Residue replacements in a minibinder against truncated hemoglobin GlbO

The target is the group 2 truncated hemoglobin GlbO from Actinomycetes.

Target sequence: MSSGEQTATSFYEAVGGAETFRRLVAAFYREVAADEILRPLYPEEDLGPAERRLRMFLEQYWGGPRTYSDERGHPRLRMRHMPFKVGPLERDAWLRCMRIAVAELEPEVLDDEHRKALLDYLEMAAHSLMNSPI

Starting binder sequence: SKEEEMEELIEKIEDLISEIMDAAQNGDYDKLRELMQQLKEALSEFFEKFPDYAMDGFDLLQMAMLALVAGYQKLAQSQ

The predicted pose of the binder on its target:
């Protein structure tokens, strides 16, 4: 007997899987590329590697494929010396770009419950960025 | 050199982020707690030793914070 009952729908599957996360992260980095506060914080000329890293991470966290862990976070970060510190302006810009990206997902794709869960997670991450000397 | 020491610490942080995600997915909560503590310590070390380079890694900081929040969320779900 085949059974769909033993499979709990993950967040990832419930919101449309890979396509939804592709749209979310692509929209986020589109906004980052145009953002005067965030763009200088990414030393790479091509944001593609950063986009792939974040997409794989979010997919895995929300119940999708384990690609981020299996690839050990590749493509690897490329670092350059930057004179700018991360503070409230950067936090606010990051959240602004994320909120725009999430808002592009239709209610049929991302209902109120899943939308709140996603935004709550992203908001906690942004505040941890700013509030933590760690 | 100072640059070599910094690069080694960045690599350690990147590895810890990956290991946290693996441990969270596998439900290995004791390992997850240990890794999260190691990540916090590595980040503190980075900012203490390389204050002039703290701004070099916005993507690094983004991924580290996303991983720590992921860990806290998974630990909360295990209760």
């Amino acid at each position: 007997m085949s059974s769909g009952e033993q499979t709990a729908t993950s967040f990832y599957e419930a919101v449309g899987g890979a396509e939804t996360f592709r749209r979310l992260v692509a929209a986020f980095y589109r906004e980052v590329a145009a953002d005067e506060i965030l763009r200088p914080l990414y030393p790479e000329e091509d944001l593609g590697p950063a986009e792939r890293r974040l997409r794989m991470f979010l997919e895995q966290y929300w119940g999708g494929p384990r690609t981020y862990s299996d690839e050990r976070g590749h493509p690897r970060l490329r670092m350059r010396h930057m004179p700018f510190k991360v503070g409230p302006l950067e936090r606010d810009a990051w959240l602004r770009c994320m909120r725009i990206a999430v808002a592009e997902l239709e209610p049929e794709v991302l209902d109120d419950e899943h939308r709140k869960a996603l935004l709550d997670y992203l908001e906690m991450a942004a505040h941890s960025l700013m509030n933590s000397p760690i | 050199s100072k640059e070599e020491e910094m690069e080694e610490l960045i690599e350690k942080i990147e590895d810890l982020i990956s290991e946290i995600m693996d441990a969270a997915q596998n439900g290995d909560y004791d390992k997850l707690r240990e890794l999260m503590q190691q990540l916090k310590e590595a980040l503190s070390e980075f900012f203490e030793k390389f204050p002039d380079y703290a701004m070099d890694g916005f993507d690094l900081l983004q991924m580290a914070m996303l991983a720590l929040v992921a860990g806290y969320q998974k630990l909360a779900q295990s209760q």

All structures and binding effects here are computed predictions, not measurements.

Variant 1. In the starting binder, the first baseline, G57 grazes target M79 and A67 rests on target F57. What follows from G to Y at position 57 and A to L at position 67?

Prediction: The pair is predicted to weaken binding greatly, so the baseline stays. Binder Y57 meets target H74, L67 remains on target F57, and the first helix loses contact with target L77 and M79. Either larger side chain may crowd the interface.

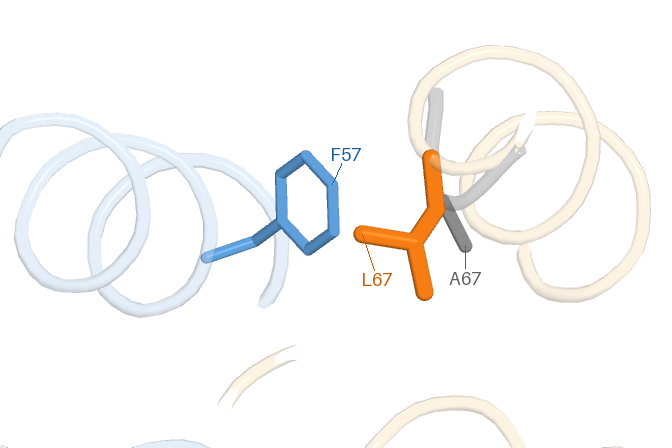
A to L at position 67 beside target F57, with the old side chain gray, the new one orange and the target blue. The close-ups each come from a single predicted structure, whose polar contacts are dashed; a bond that most other predictions lack is treated as absent in the text.

Variant 2. Binder M21, in the first helix, touches target F57, Y61 and Y68; loop residue M55 has no stable partner. What about M to L at position 21 and M to P at position 55?

Prediction: Predicted affinity is higher, and both replacements enter the baseline. Leucine keeps those contacts and adds target Q60, while proline brushes target L77 and R78. Leucine may fit the aromatic patch better, or proline may steady the loop.

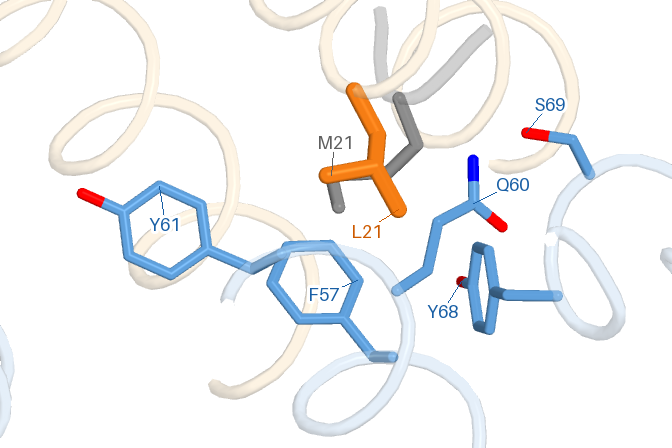
M to L at position 21 among target F57, Q60, Y61 and Y68.

Variant 3. Binder F47, in the second helix, touches target F84 and I134; L61, in the third, touches target F84, V86 and L129. What do F to V at position 47 and L to A at position 61 do?

Prediction: Predicted affinity is about the same, and neither is kept. Both new residues reach target I134, and valine also meets P133, perhaps offsetting the lost packing.

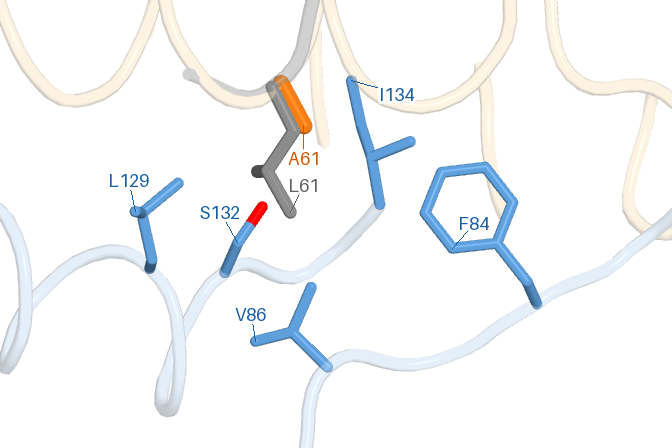
L to A at position 61 near target F84, V86, L129 and I134.

Variant 4. Binder P51 skims target F84, and binder A67 faces target F57. How do P to V at position 51 and A to I at position 67 fare?

Prediction: The predicted effect is strongly negative. Valine makes only glancing contacts; isoleucine still meets target F57, but binder I17 no longer does. Together with variant 1, this suggests little room at position 67.

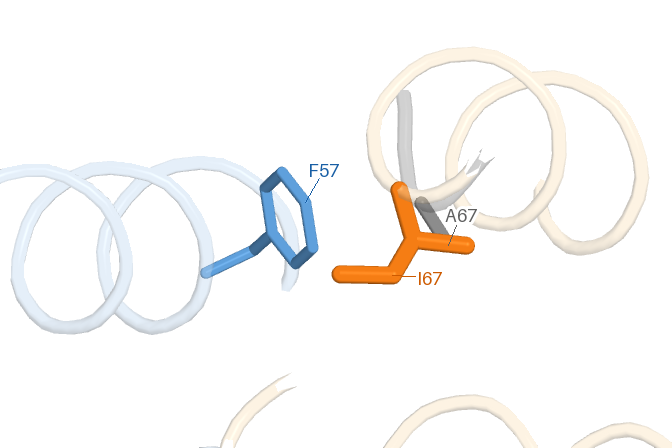
A to I at position 67 beside target F57.

Variant 5. Binder F47 contacts target F84 and I134; binder D56 lies against target R78, near the like-charged E44. What comes of F to L at position 47 and D to Q at position 56?

Prediction: Modelled binding hardly changes, and the baseline stands. Leucine retains target I134 and glutamine meets target M79. Any relief of repulsion may be offset by binder D15 losing its salt bridge to target R72.

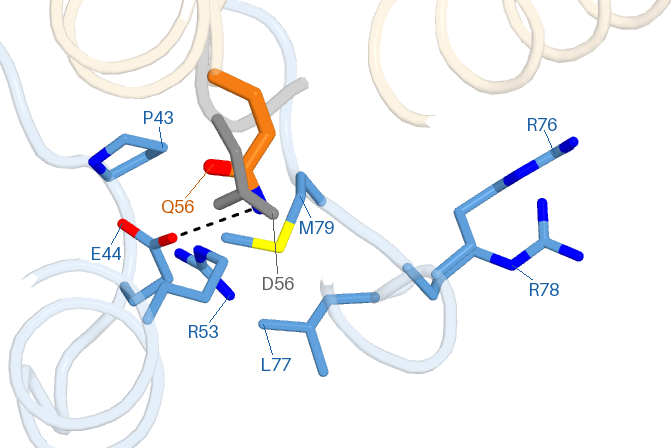
D to Q at position 56 near target E44, R78 and M79.

Variant 6. Binder L66 sits against target F57, Y121 and A125, and binder F47 against target F84 and I134. What about F to Y at position 47 and L to N at position 66?

Prediction: Predicted affinity is lower. Tyrosine adds target P133; asparagine hydrogen-bonds to target Y121 but loses A125. A polar amide probably suits this hydrophobic site poorly.

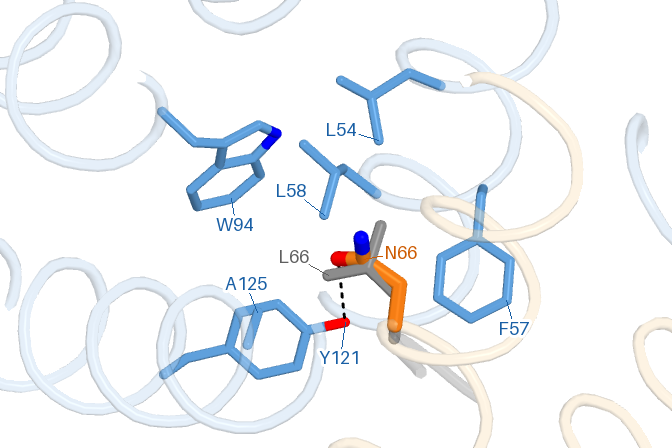
L to N at position 66 among target F57, Y121 and A125.

Variant 7. Binder L61 touches target F84, V86 and L129, while binder A70 touches target Y61. What results from L to M at position 61 and A to I at position 70?

Prediction: The predicted effect is negative. Methionine reaches target R91 and W94, isoleucine adds target F57 and W62, and the binder shifts, taking its I17 off target F57 and Y68. The new contacts seem to cost existing packing.

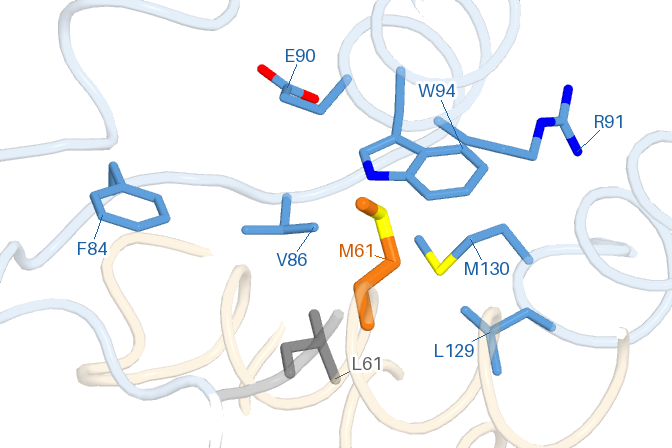
L to M at position 61 near target V86, R91, W94 and L129.

Variant 8. Binder I17 and L21 share target F57 and Y68, with L21 also on target Q60 and Y61. What do I to T at position 17 and L to F at position 21 do?

Prediction: Predicted affinity is much lower. Threonine loses target F57, while phenylalanine keeps leucine's partners. Lost hydrophobic contact, an oversized ring or both could be responsible.

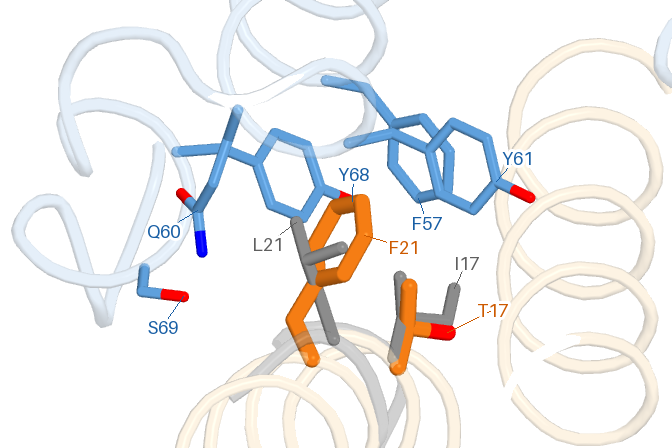
I to T at position 17 and L to F at position 21 near target F57, Y61 and Y68.

Variant 9. Binder D22 forms a salt bridge with target R66, and binder A70 meets target Y61. How do D to S at position 22 and A to M at position 70 fare?

Prediction: They are predicted to weaken binding. Serine hydrogen-bonds to target R66 and S69, and methionine stays on target Y61. The missing charge or the added bulk may explain the loss.

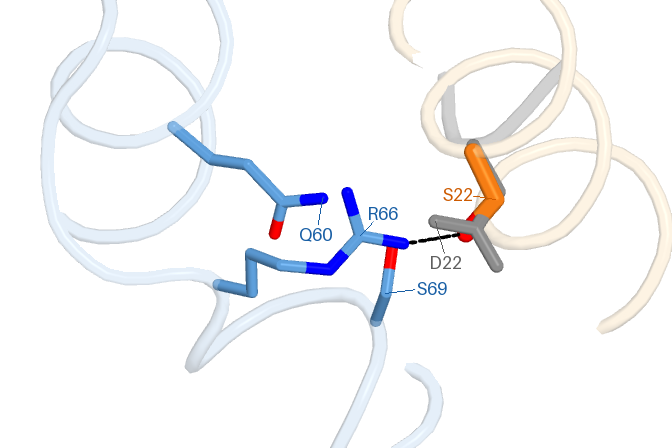
D to S at position 22 near target Q60, R66 and S69.

Variant 10. Binder G57 grazes target F84, and binder L61 contacts target F84, V86 and L129. What about G to L at position 57 and L to F at position 61?

Prediction: The predicted effect is roughly neutral, so neither is retained. Leucine finds no lasting partner, and phenylalanine trades target V86 for S132 and I134. Position 61 appears tolerant of size.

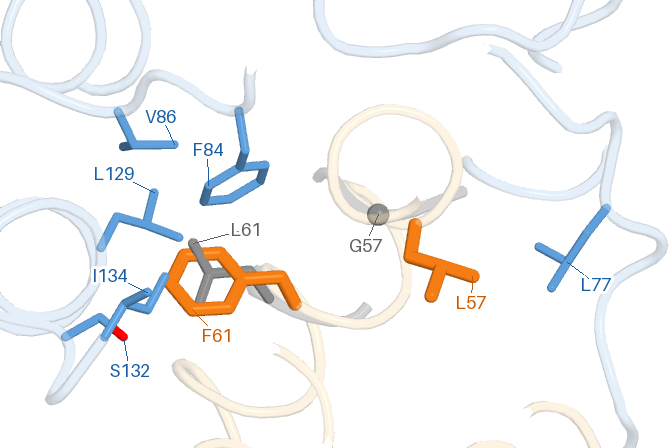
G to L at position 57 and L to F at position 61 near target F84, L129 and I134.

Variant 11. Binder E11 has no consistent contact, and binder A70 rests on target Y61. What follows from E to D at position 11 and A to F at position 70?

Prediction: Binding is predicted to weaken sharply. Aspartate gains a salt bridge to target R76, and phenylalanine touches target Y61, which binder L21 loses. Bulk at position 70 again looks costly.

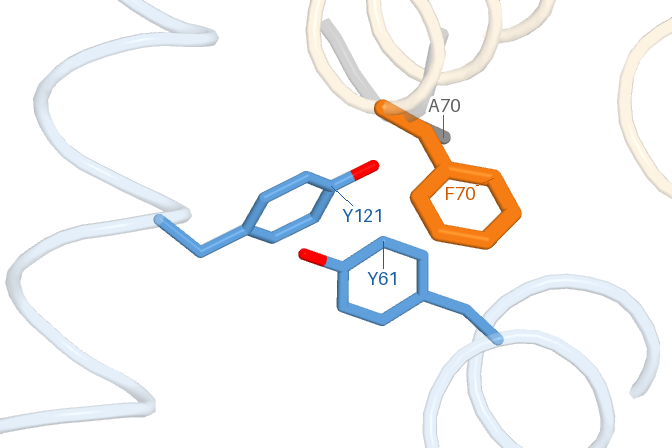
A to F at position 70 beside target Y61 and Y121.

Variant 12. Binder D22 pairs with target R66; binder L66 contacts target F57, Y121 and A125. What comes of D to F at position 22 and L to Y at position 66?

Prediction: Predicted affinity is far lower. The salt bridge disappears, tyrosine hydrogen-bonds to target W94, and binder Q62 loses its hydrogen bonds to target Y29 and W94. Both polar losses plausibly contribute.

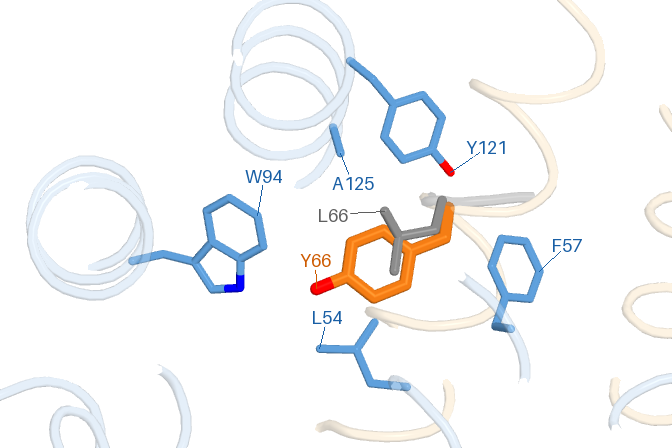
L to Y at position 66 among target L54, F57, W94 and A125.

Variant 13. Binder N26 lacks a steady partner, while binder D56 touches target R78 near the acidic E44. What do N to D at position 26 and D to G at position 56 do?

Prediction: They are predicted to strengthen binding and join the baseline. Aspartate forms a salt bridge with target R66, and glycine makes a backbone hydrogen bond with target R78. Better charge matching or loop flexibility may help.

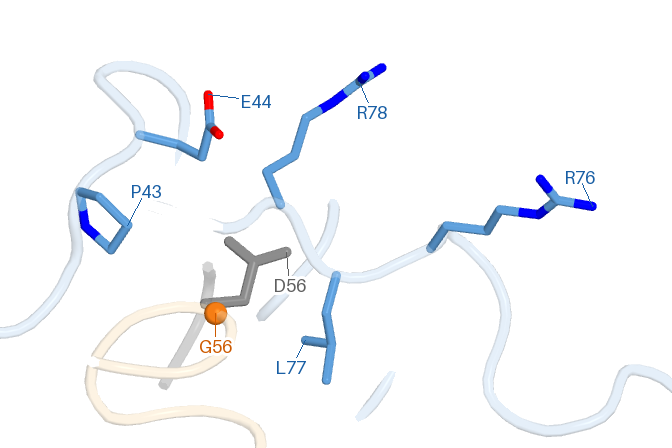
D to G at position 56 near target E44 and R78.

Variant 14. Binder E14 touches target L77; F58 nestles among target L41, Y42, V86, W94 and L129; M63 meets target R53, L54, F57 and Y68; and A67 faces target F57. What about E to W at position 14, F to Y at position 58, M to V at position 63 and A to W at position 67?

Prediction: The predicted effect is strongly negative. Binder W14 moves to target H74 and P75, tyrosine exchanges target L129 for F84, valine keeps only target Y68, and W67 stays on target F57. Crowding at 67 would fit earlier variants, but no cause is isolated.

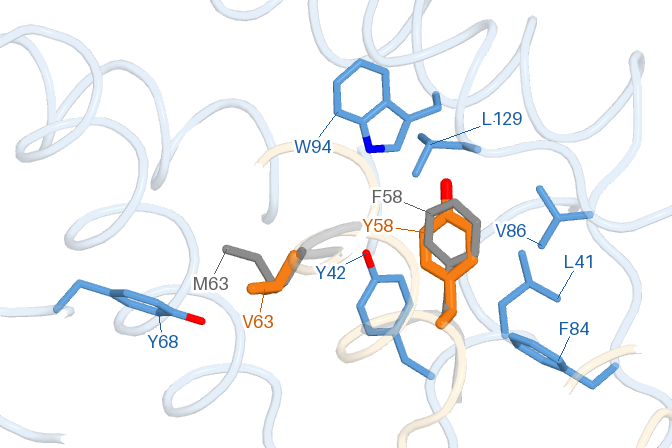
F to Y at position 58 and M to V at position 63 near target L41, Y42, Y68 and W94.

Variant 15. Binder D59 forms a salt bridge with target R53, and binder M63 touches target R53, L54, F57 and Y68. How do D to E at position 59 and M to F at position 63 fare?

Prediction: Predicted affinity is essentially unchanged, and the baseline holds. Glutamate keeps the bridge and phenylalanine keeps methionine's partners, suggesting that similar chemistry suffices.

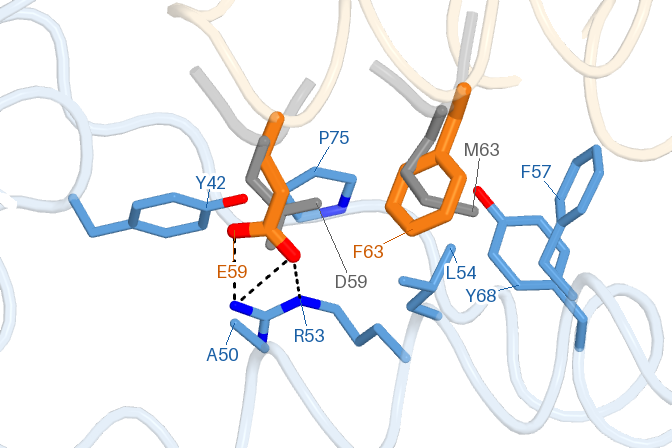
D to E at position 59 and M to F at position 63 near target R53, L54, F57 and Y68.

Variant 16. Binder A70 touches target Y61; binder Q73 hydrogen-bonds to it and contacts target M124. Binder Q38 and L75 have no stable contacts. What results from Q to E at position 38, A to G at position 70, Q to M at position 73 and L to I at position 75?

Prediction: The predicted effect is positive, and all four enter the baseline. Glycine's backbone hydrogen-bonds to target Y61, methionine lies on target Y121 and M124, and the other two remain unengaged. Less bulk at 70 and hydrophobic packing at 73 are plausible contributors.

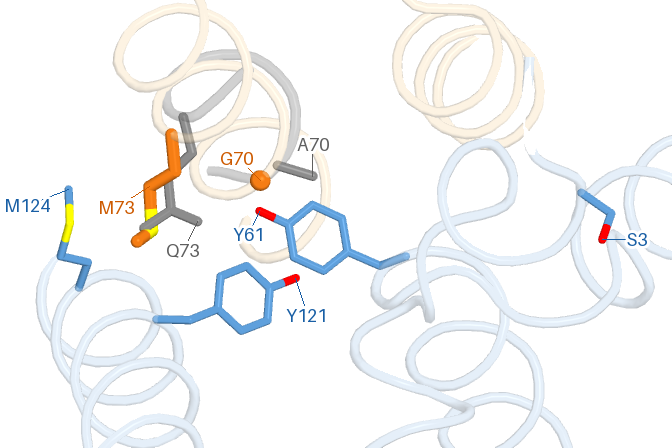
A to G at position 70 and Q to M at position 73 near target Y61, Y121 and M124.

Variant 17. Binder L21 contacts target F57, Q60, Y61 and Y68, and binder A54 touches target F84. What about L to F at position 21 and A to I at position 54?

Prediction: The pair is predicted to weaken binding greatly. Phenylalanine keeps the same neighbours and isoleucine adds target V86, but binder I17 loses target F57. As in variant 8, the ring may crowd this patch.

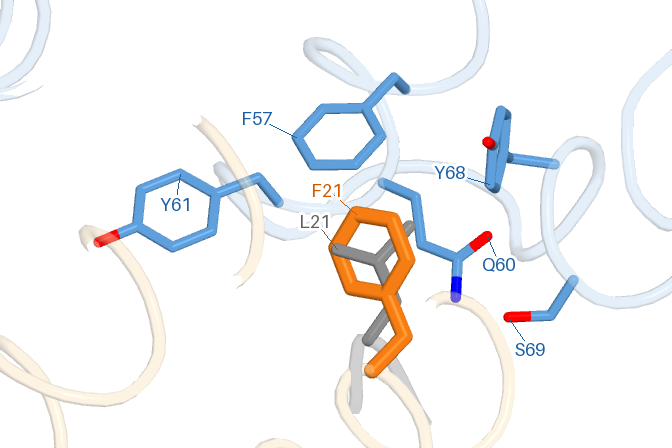
L to F at position 21 among target F57, Q60, Y61 and Y68.

Variant 18. Binder D26 pairs with target R66; binder F58 contacts target L41, Y42, F84, V86, W94 and L129. What do D to I at position 26 and F to I at position 58 do?

Prediction: Predicted affinity is lower. The salt bridge goes, and binder I58 reaches only target L41 and Y42, probably underfilling the pocket. Either loss could matter.

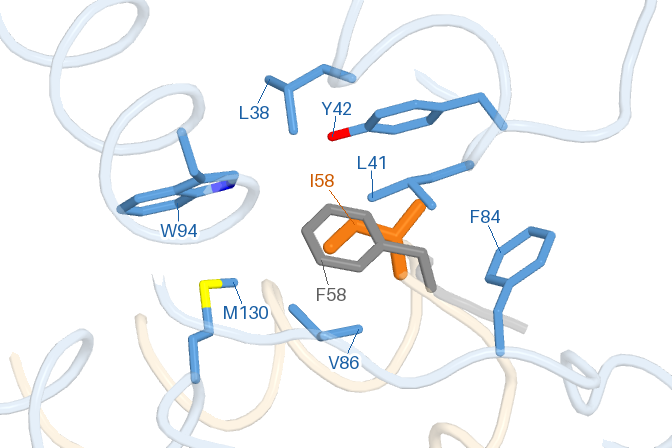
F to I at position 58 among target L41, Y42, V86 and W94.

Variant 19. Binder F47 now touches target P133, and binder L61 touches target L129. What follows from F to A at position 47 and L to F at position 61?

Prediction: Little change in binding is expected, and neither is kept. Alanine loses contact, while phenylalanine adds target F84. Both positions again seem permissive.

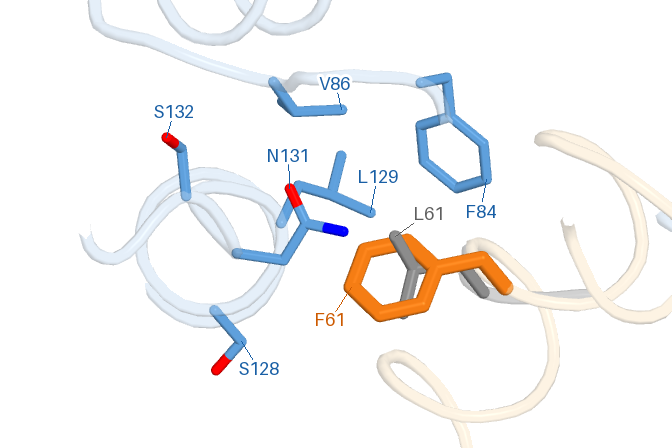
L to F at position 61 near target F84 and L129.

The best design is variant 16, with predicted affinity far higher than the start. It carries L21, D26, E38, P55, G56, G70, M73 and I75.

Final sequence: SKEEEMEELIEKIEDLISEILDAAQDGDYDKLRELMQELKEALSEFFEKFPDYAPGGFDLLQMAMLALVGGYMKIAQSQ

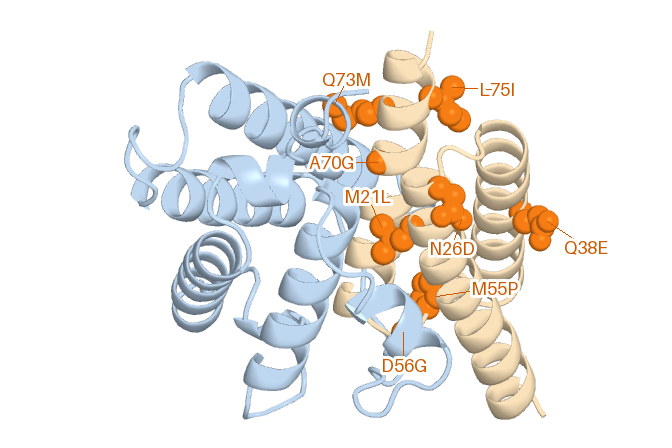
The final complex, with the target pale blue, the binder pale orange and side chains that differ from the start as orange spheres.

The predictions favor hydrophobic binder residues around target F57: I17, L21, L66 and methionine or phenylalanine at 63. They also favor binder F58 in the pocket lined by target Y42 and W94, and binder M73 against target Y121 and M124. The preferred polar contacts join binder D22 and D26 to target R66, an acid at 59 to target R53, and binder Q62 to target Y29 and W94. The favored binder loop has P55 and G56, while positions 47 and 61 accept varied sizes.

The predictions also favor keeping binder positions 67 and 70 small, and avoiding phenylalanine at 21 and asparagine or tyrosine at 66. Because every variant combines replacements, each single-position preference remains an inference.